A tryptophan, with a second one turn of helix away, is the landmark of this site on FlgN, a flagellar export chaperone from a Bdellovibrionales bacterium. The design problem is to fit a 93-residue minibinder against the long, mostly helical surface it belongs to. Nothing here has been tested at the bench: the structures and their effects on binding all come from a model.

The target sequence is: MSNASTESSASVQLMKHSEELCRQLQECLRDERRALIEFRMEDMLQNNIRKQSLLGELLSTKKQLEAQLQVRFGTDTLRAVAESLVSAEKETWLEAVESWQREWEATRERCKLNQKFIQHSLKNLNLFAENFRRLLGVHSVYSKQGKEVDIQTEGAVLKAEY

The starting binder is: MKEIFEKIQEKAIELKEKVKEKGSYLDEEVQKIKEELEKLLDEFAEEAKKNDENSPEVQLFVKVKKFMLQLLQSLEIAKQVILNMDNVLDSIQ

Predicted starting complex, target first:
Amino acid sequence: MSNASTESSASVQLMKHSEELCRQLQECLRDERRALIEFRMEDMLQNNIRKQSLLGELLSTKKQLEAQLQVRFGTDTLRAVAESLVSAEKETWLEAVESWQREWEATRERCKLNQKFIQHSLKNLNLFAENFRRLLGVHSVYSKQGKEVDIQTEGAVLKAEY
Amino acid sequence: MKEIFEKIQEKAIELKEKVKEKGSYLDEEVQKIKEELEKLLDEFAEEAKKNDENSPEVQLFVKVKKFMLQLLQSLEIAKQVILNMDNVLDSIQ
């Protein structure tokens, strides 16, 4: 083996690239929340495309990292590599793993928060859609019978749920 | 307009039932039903323009339904991201 330091540096660079992808995904998730609040459908579509692209890149870097760990260190885990490194390289390696893990966990938590926000927004929009039938029914009842029944009450309920 | 609205309601029920059956909004059959529903919403909007271009309630309904369909896709993608991130944290760290 010609240079273990060079091989561990390549893996550290993959972890750093993964961290950068995580930061980009977190920014995308912040943009998603803004688009949701503002009802910007085009922005939601663009964010969905970008999220899928970033996830694909993250999974590709995971696959490359797994291959390096198996081929060069004979392990499936990042932390186990430290046992094969000299003391100075071990400290650098473990700091990289900890930073990578921290960013990955932060991204997961942001996505979980957005998931909850989307679910809540869907519930509110579904209530609007369910009440829209009553709006159409109010117009039909009023025009056919020629006698007014409490149409104002149903209209007020629909408006309040906006 | 009532007939198109009833078709929209029937297709929305079909979408809900297919999502439940397949377990994923991203399934190909679910996406075909979503596309058919989007087409019906477009027809509803075009018919509304012919009858009453000043019907803000109809225009809002169409916008809301299209946005809801996008949010369902967004929710499924979020589920996939979380699942894959959990798998990575369990397997490689």

The binder's third helix makes nearly all the contacts. It begins at the target's Phe128 and Phe132, crosses a hydrophobic patch around Leu36 and Leu122, passes a polar stretch near Asn48 and Gln115, and ends by Trp100 and Trp104. Each design makes substitutions in the running best, initially this starting binder, and is compared with it.

L75D+V88F is predicted to bind better. The binder's Leu75 lay against the target's Gln115, Ile118 and Gln119; aspartate instead hydrogen bonds to both glutamines. At binder position 88, phenylalanine meets the same target residues as valine, Lys62, Trp100 and Trp104, but offers them a broad aromatic face. Either change could explain the gain, and both go into the running best.

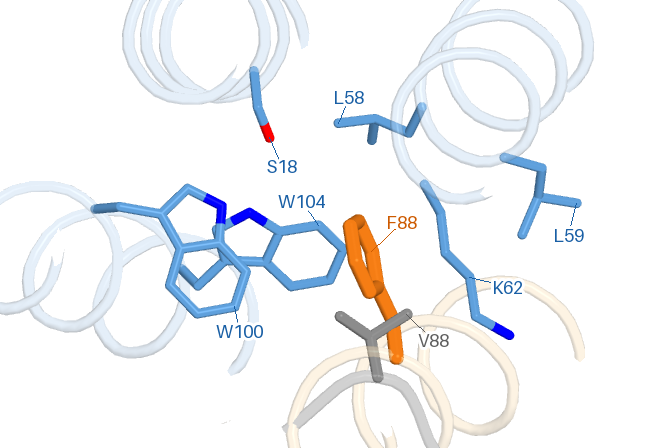
V88F near the target's Lys62, Trp100 and Trp104, with the old side chain in gray, the new one in orange and target residues in blue. The close-ups each come from a single predicted structure, whose polar contacts are dashed; the text follows the consensus of the predictions, so the two can differ.

Q70N+S91N ranks about the same, so the running best stands. Shortening the binder's Gln70 gives up the target's Met44 while keeping Met41 and Leu45, and the neighboring binder Leu71 picks up Met44. Binder position 91 only grazes the target with either side chain.

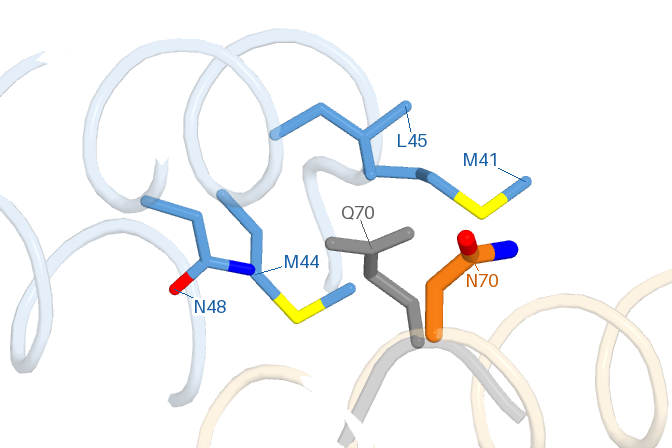
Q70N with the target's Met41, Met44, Leu45 and Asn48.

L71T+D86V is far less likely to bind, by the model. The binder's Leu71 sat among the target's Leu36, Ser121 and Leu122. The smaller, polar threonine leaves them for Glu32, Ile118 and a hydrogen bond to Asn48, and the whole binder shifts. Meanwhile, valine cannot replace the salt bridge from the binder's Asp86 to the target's Arg108. Both losses are plausible causes.

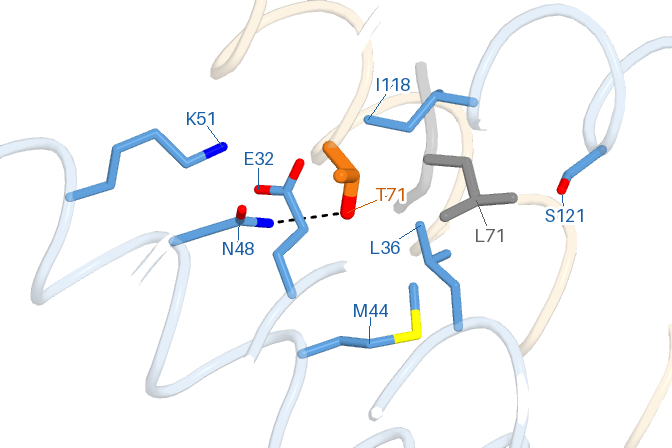
L71T with the target's Glu32, Leu36, Asn48, Ile118 and Ser121.

F61H+D75S also ranks far worse. Histidine at binder position 61 still touches the target's Ala129 and Phe132, and serine at 75 still hydrogen bonds to its Gln115 and Gln119, yet the binder moves. The retained contacts do not explain the drop, though a polar ring may suit that hydrophobic spot less well than phenylalanine.

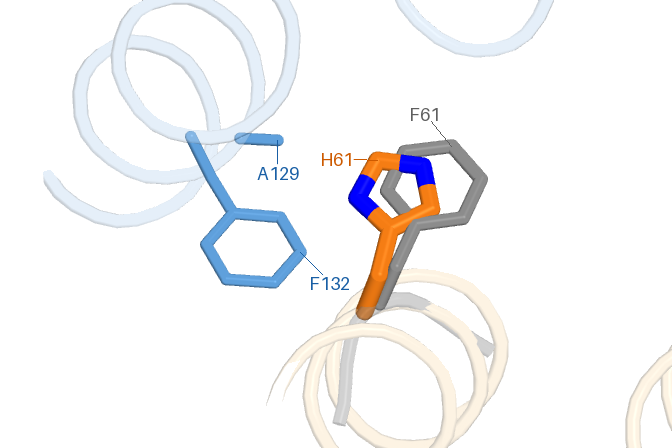
F61H beside the target's Ala129 and Phe132.

With F61I+L72Q, predicted binding is much weaker. Isoleucine keeps the target's Ala129 and Phe132 as partners, while glutamine largely gives up the packing of the binder's Leu72 on the target's Leu122 and Tyr162. The binder's Phe5 also loses the target's Arg133. With both histidine and isoleucine appearing in poor designs, binder position 61 may need a large, flat, nonpolar side chain.

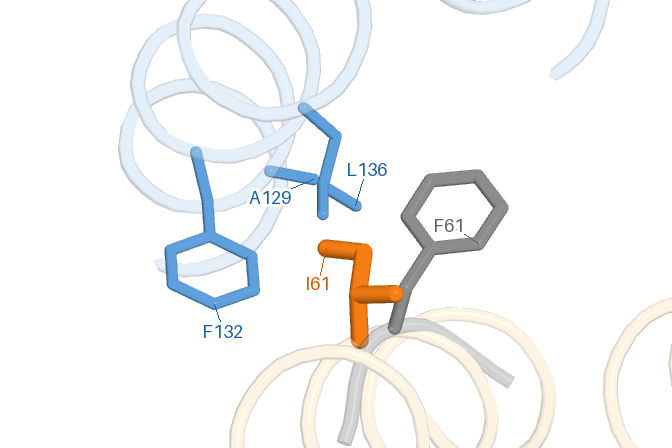
F61I with the target's Ala129, Phe132 and Leu136.

K16R+L71I is predicted to bind worse. Arginine at binder position 16 settles against the target's Tyr162, which lysine only brushed. Isoleucine at 71 keeps the target's Leu36 and Leu122 but trades Ser121 for Ile118, and nearby hydrogen bonds rearrange, with the binder's Asp75 losing the target's Gln119. Like threonine, isoleucine branches close to the backbone, a shape that may fit here less well than leucine's.

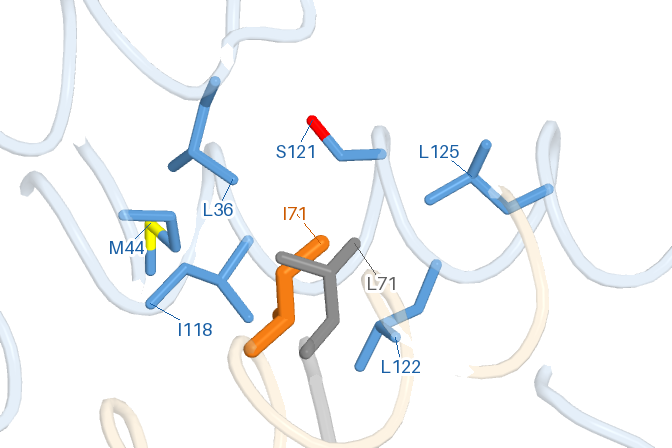
L71I among the target's Leu36, Ile118, Ser121 and Leu122.

The model finds M68W+Q80L very damaging. The binder's Met68 lay along the target's Leu122, Leu125 and Asn126. Tryptophan keeps the leucines but exchanges Asn126 for Tyr162, and the binder's Asp75 again loses its bond to the target's Gln119. Binder position 80 goes from a faint contact to no lasting one. A rigid ring replacing flexible methionine is the likelier problem, though the two changes are not separated.

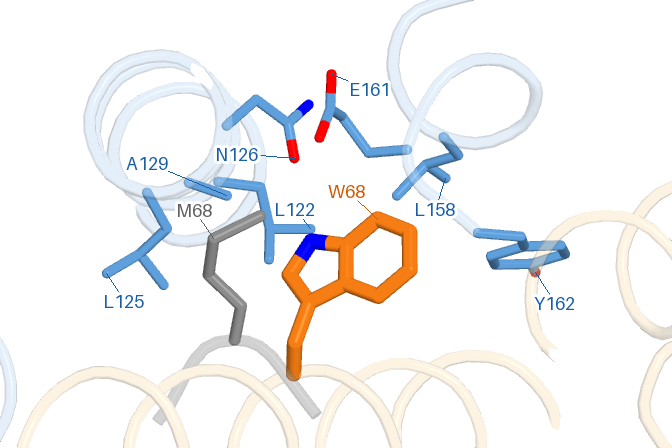
M68W with the target's Leu122, Leu125, Asn126 and Tyr162.

F67K+I92L is predicted to be tolerated, with no gain to carry forward. Lysine at binder position 67 loses phenylalanine's contacts with the target's Leu36 and Met44 but keeps Phe39, Met41 and Leu125, presumably through the hydrocarbon part of its side chain. Leucine at 92 lets go of the target's Leu65, Leu69 and Trp100, retaining Glu66 and the backbone hydrogen bond to Leu78. Some of the original packing is apparently dispensable.

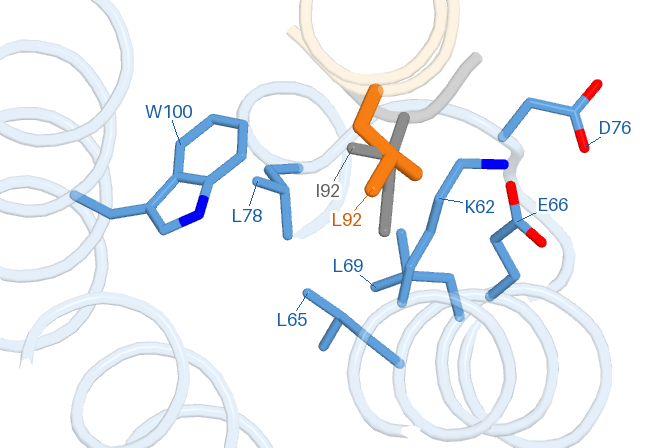
I92L with the target's Leu65, Glu66, Leu69, Leu78 and Trp100.

A78Y+I92H is predicted to strengthen binding. The binder's Ala78 touched only the target's Gln115. Tyrosine reaches much farther, packing on Leu29, Cys111 and Ile118 and hydrogen bonding to Glu32, Lys51 and Asn114. A ring with a polar tip suits such a mixed pocket. Histidine at binder position 92 packs less widely than isoleucine but adds a hydrogen bond to the backbone of the target's Asp76. The tyrosine looks like the larger contribution, although that is an inference, and both substitutions join the running best.

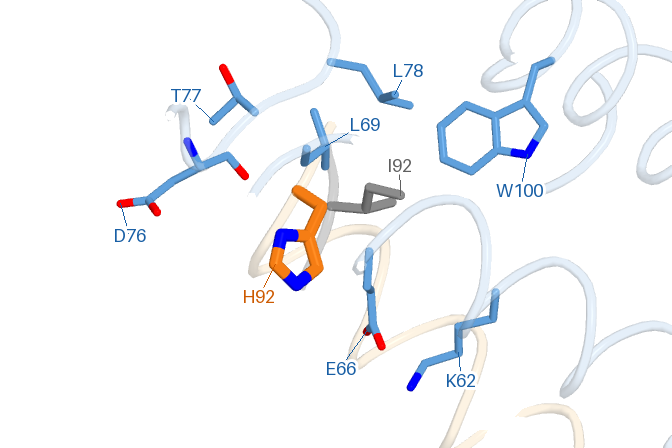
I92H with the target's Glu66, Leu69, Asp76 and Leu78.

D75L+Q93N ranks worse than this updated running best. Restoring leucine at binder position 75 replaces the hydrogen bonds to the target's Gln115 and Gln119 with packing. Shortening the binder's last residue, Gln93, loses a side-chain hydrogen bond to the target's Gln101 and a backbone one to Arg79. Polar contacts disappear in both places, so this design alone cannot assign the cost.

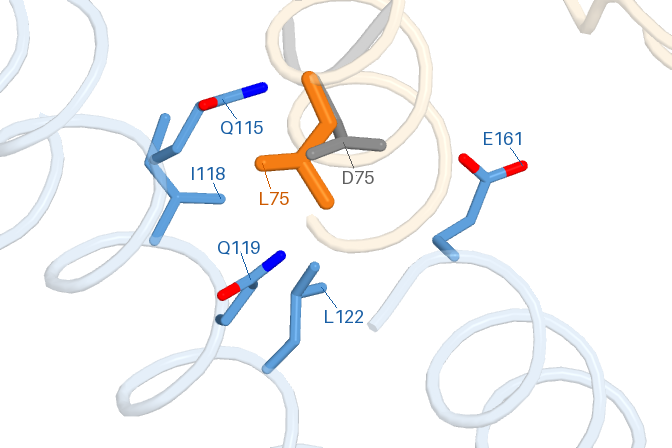
D75L with the target's Gln115, Ile118, Gln119 and Leu122.

Q9E+Q93N leaves predicted binding essentially unchanged and is not kept. Glutamate at binder position 9 forms a salt bridge with the target's Arg133, while asparagine at 93 drops the same hydrogen bonds as before. Unless the salt bridge masks a loss, the binder's last residue matters little, which points to D75L as the trouble in the previous design.

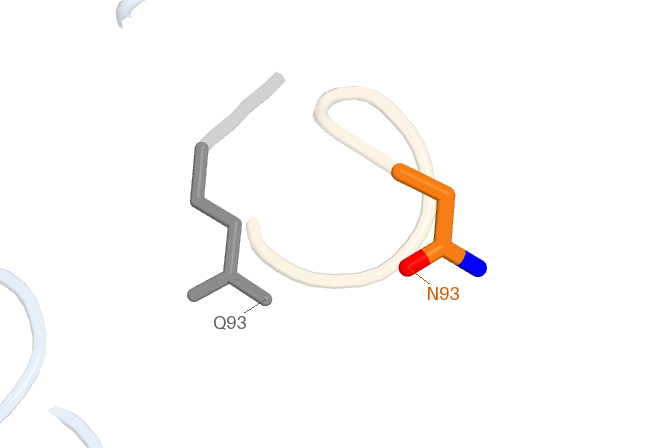
Q93N, with the old binder laid onto the new pose and no target residue near enough to draw.

F5Y+V81L makes no real difference to the ranking. Tyrosine at binder position 5 keeps the target's Arg133 and adds Leu136; leucine at 81 keeps its Leu25 and Leu55 and adds Cys111. The binder's Asn87, however, loses its hydrogen bond to the target's Lys62. There seems to be room for slightly larger side chains, but no net reward, and neither is adopted.

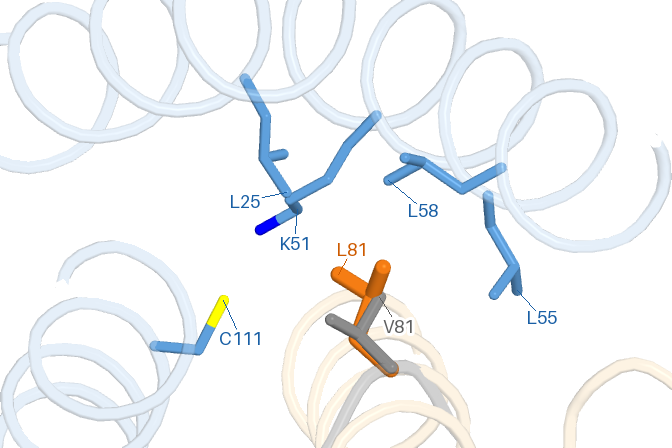
V81L among the target's Leu25, Leu55 and Cys111.

D75F+F88W is predicted to weaken binding. Phenylalanine at binder position 75 keeps a backbone hydrogen bond to the target's Gln115 and packs as far out as Tyr162, but its side chain cannot hydrogen bond to the glutamines. Tryptophan at 88 meets the same target residues as phenylalanine, so its extra bulk finds no new partner. The result fits a preference for aspartate at 75, though the larger ring at 88 could share the blame.

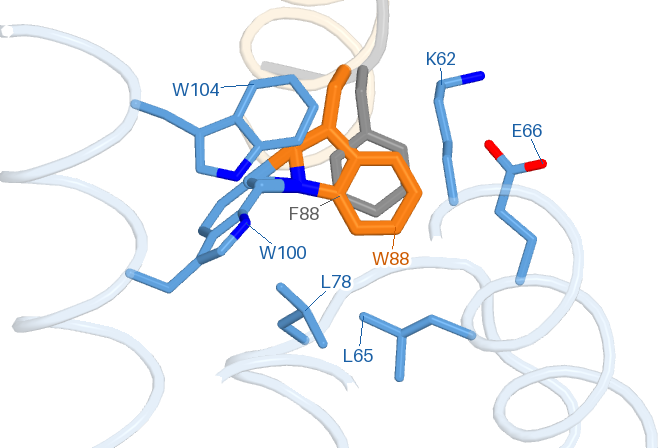
F88W with the target's Lys62, Leu65, Glu66, Leu78, Trp100 and Trp104.

By the model, Q9F+Y78H is about as likely to bind as the running best, which stays in place. Phenylalanine at binder position 9 rests on the target's Arg133, which glutamine hardly reached. Histidine at 78 loses tyrosine's packing on the target's Gln115 and Ile118 and its hydrogen bond to Asn114, but still touches Leu29 and Cys111 and bonds to Glu32 and Lys51. A smaller polar ring seems able to do the essential work.

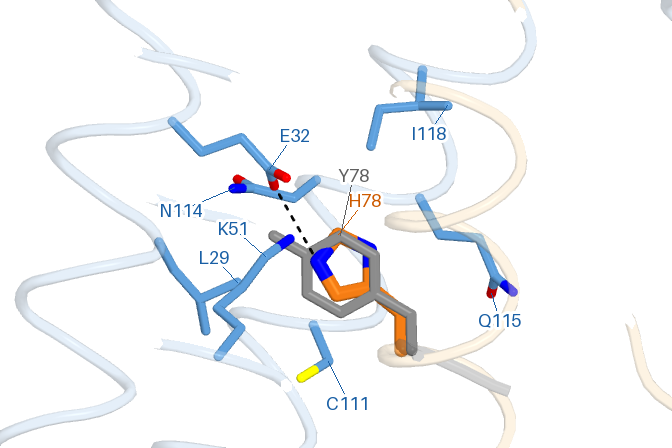
Y78H with the target's Leu29, Glu32, Lys51, Cys111 and Asn114.

L15Q+L72N is predicted to be tolerated, without displacing the running best. Glutamine at binder position 15 gives up leucine's contact with the target's Tyr162, and asparagine at 72 still lies against its Leu122. Binder position 72 can evidently take a polar residue, which makes F61I the stronger suspect in the earlier F61I+L72Q design.

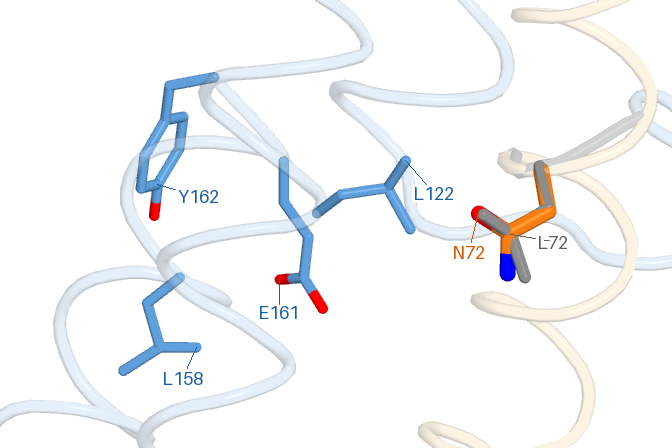
L72N near the target's Leu122 and Tyr162.

For L15F+H92N, the model predicts weaker binding. Phenylalanine at binder position 15 loses the target's Tyr162, as glutamine did without evident cost. Asparagine at 92 stays attached to the target's Leu78 but gives up histidine's packing on Glu66 and Leu69 and its bond to the Asp76 backbone. Isoleucine, leucine and histidine all reached the target's Glu66, so asparagine may offer too little packing surface.

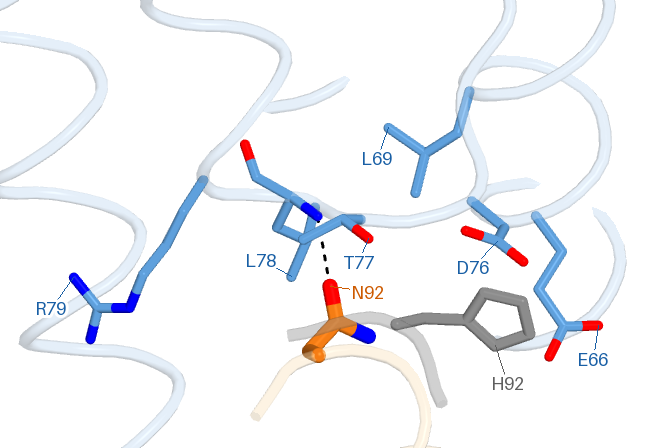
H92N with the target's Glu66, Leu69, Asp76 and Leu78.

A12K+F67W ranks far worse. The binder's Ala12 packed on the target's Tyr162; lysine instead brings a positive charge close to Arg133. Tryptophan at binder position 67 keeps most of phenylalanine's partners but trades the target's Leu125 for Arg40. Since lysine was accepted at 67, that position is not strict, but an oversized ring, charge repulsion from position 12, or both could explain the drop.

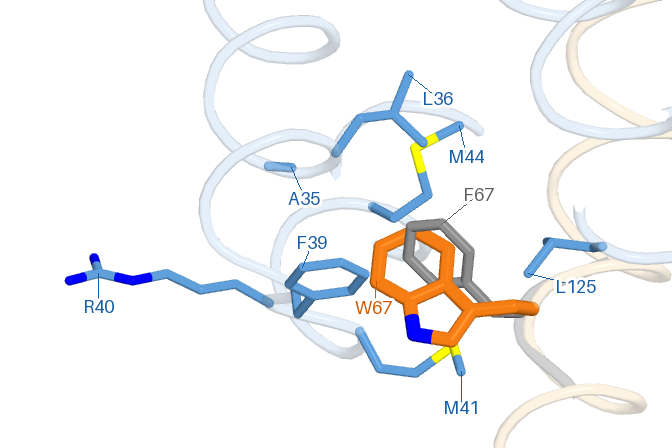
F67W with the target's Leu36, Phe39, Arg40, Met41, Met44 and Leu125.

E57Y+Q73Y is less likely to bind, by the model. Tyrosine at binder position 57 keeps the target's Phe132 and adds Leu135, while tyrosine at 73 reproduces glutamine's packing on the target's Asn48 and hydrogen bond to Gln52. These contacts do not account for the decline. Small losses appear farther along the helix, including the backbone bond from the binder's Asp75 to the target's Gln115.

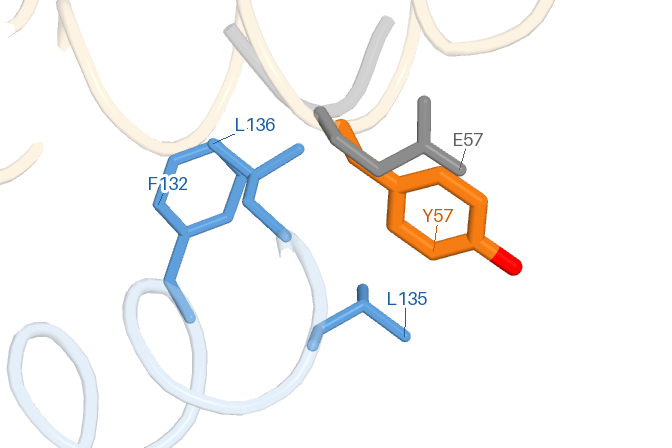
E57Y with the target's Phe132, Leu135 and Leu136.

The best design overall is therefore L75D+A78Y+V88F+I92H. It ranks better than the starting binder, and the model is confident in its interface.

Its sequence is: MKEIFEKIQEKAIELKEKVKEKGSYLDEEVQKIKEELEKLLDEFAEEAKKNDENSPEVQLFVKVKKFMLQLLQSDEIYKQVILNMDNFLDSHQ

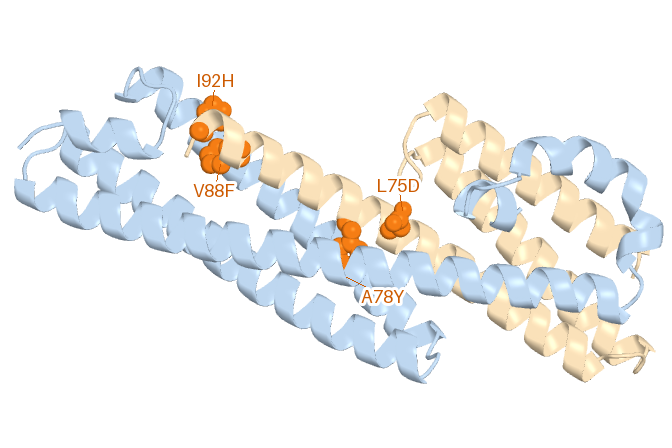
The final complex, with the target in pale blue, the binder in pale orange and side chains that differ from the start as orange spheres.

The predictions favor one long helix whose chemistry follows the target's surface, although paired substitutions leave each individual preference an inference. At the hydrophobic end, they favor binder Phe61 against the target's Phe132, flexible Met68 along its Leu122 and Leu125, and Leu71 between its Leu36 and Leu122. In the middle, they favor aspartate at binder position 75 facing the target's Gln115 and Gln119, and a hydrogen-bonding ring at 78, tyrosine or histidine, reaching the target's Glu32 and Lys51. At the far end, the preferred binder has Phe88 against the target's tryptophans, Asp86 paired with its Arg108, and a residue such as histidine at 92 that packs on its Glu66.

Binder positions 9, 70, 72, 91 and 93 appear more forgiving. The predictions argue against replacing the binder's Phe61, putting threonine or isoleucine at 71, placing a hydrophobic residue at 75, or adding positive charge near the target's Arg133. They also discourage bulk for its own sake: every design with tryptophan at binder position 67, 68 or 88 ranks worse, whereas the tyrosine at 78 replaces a small residue and finds both packing and hydrogen-bond partners.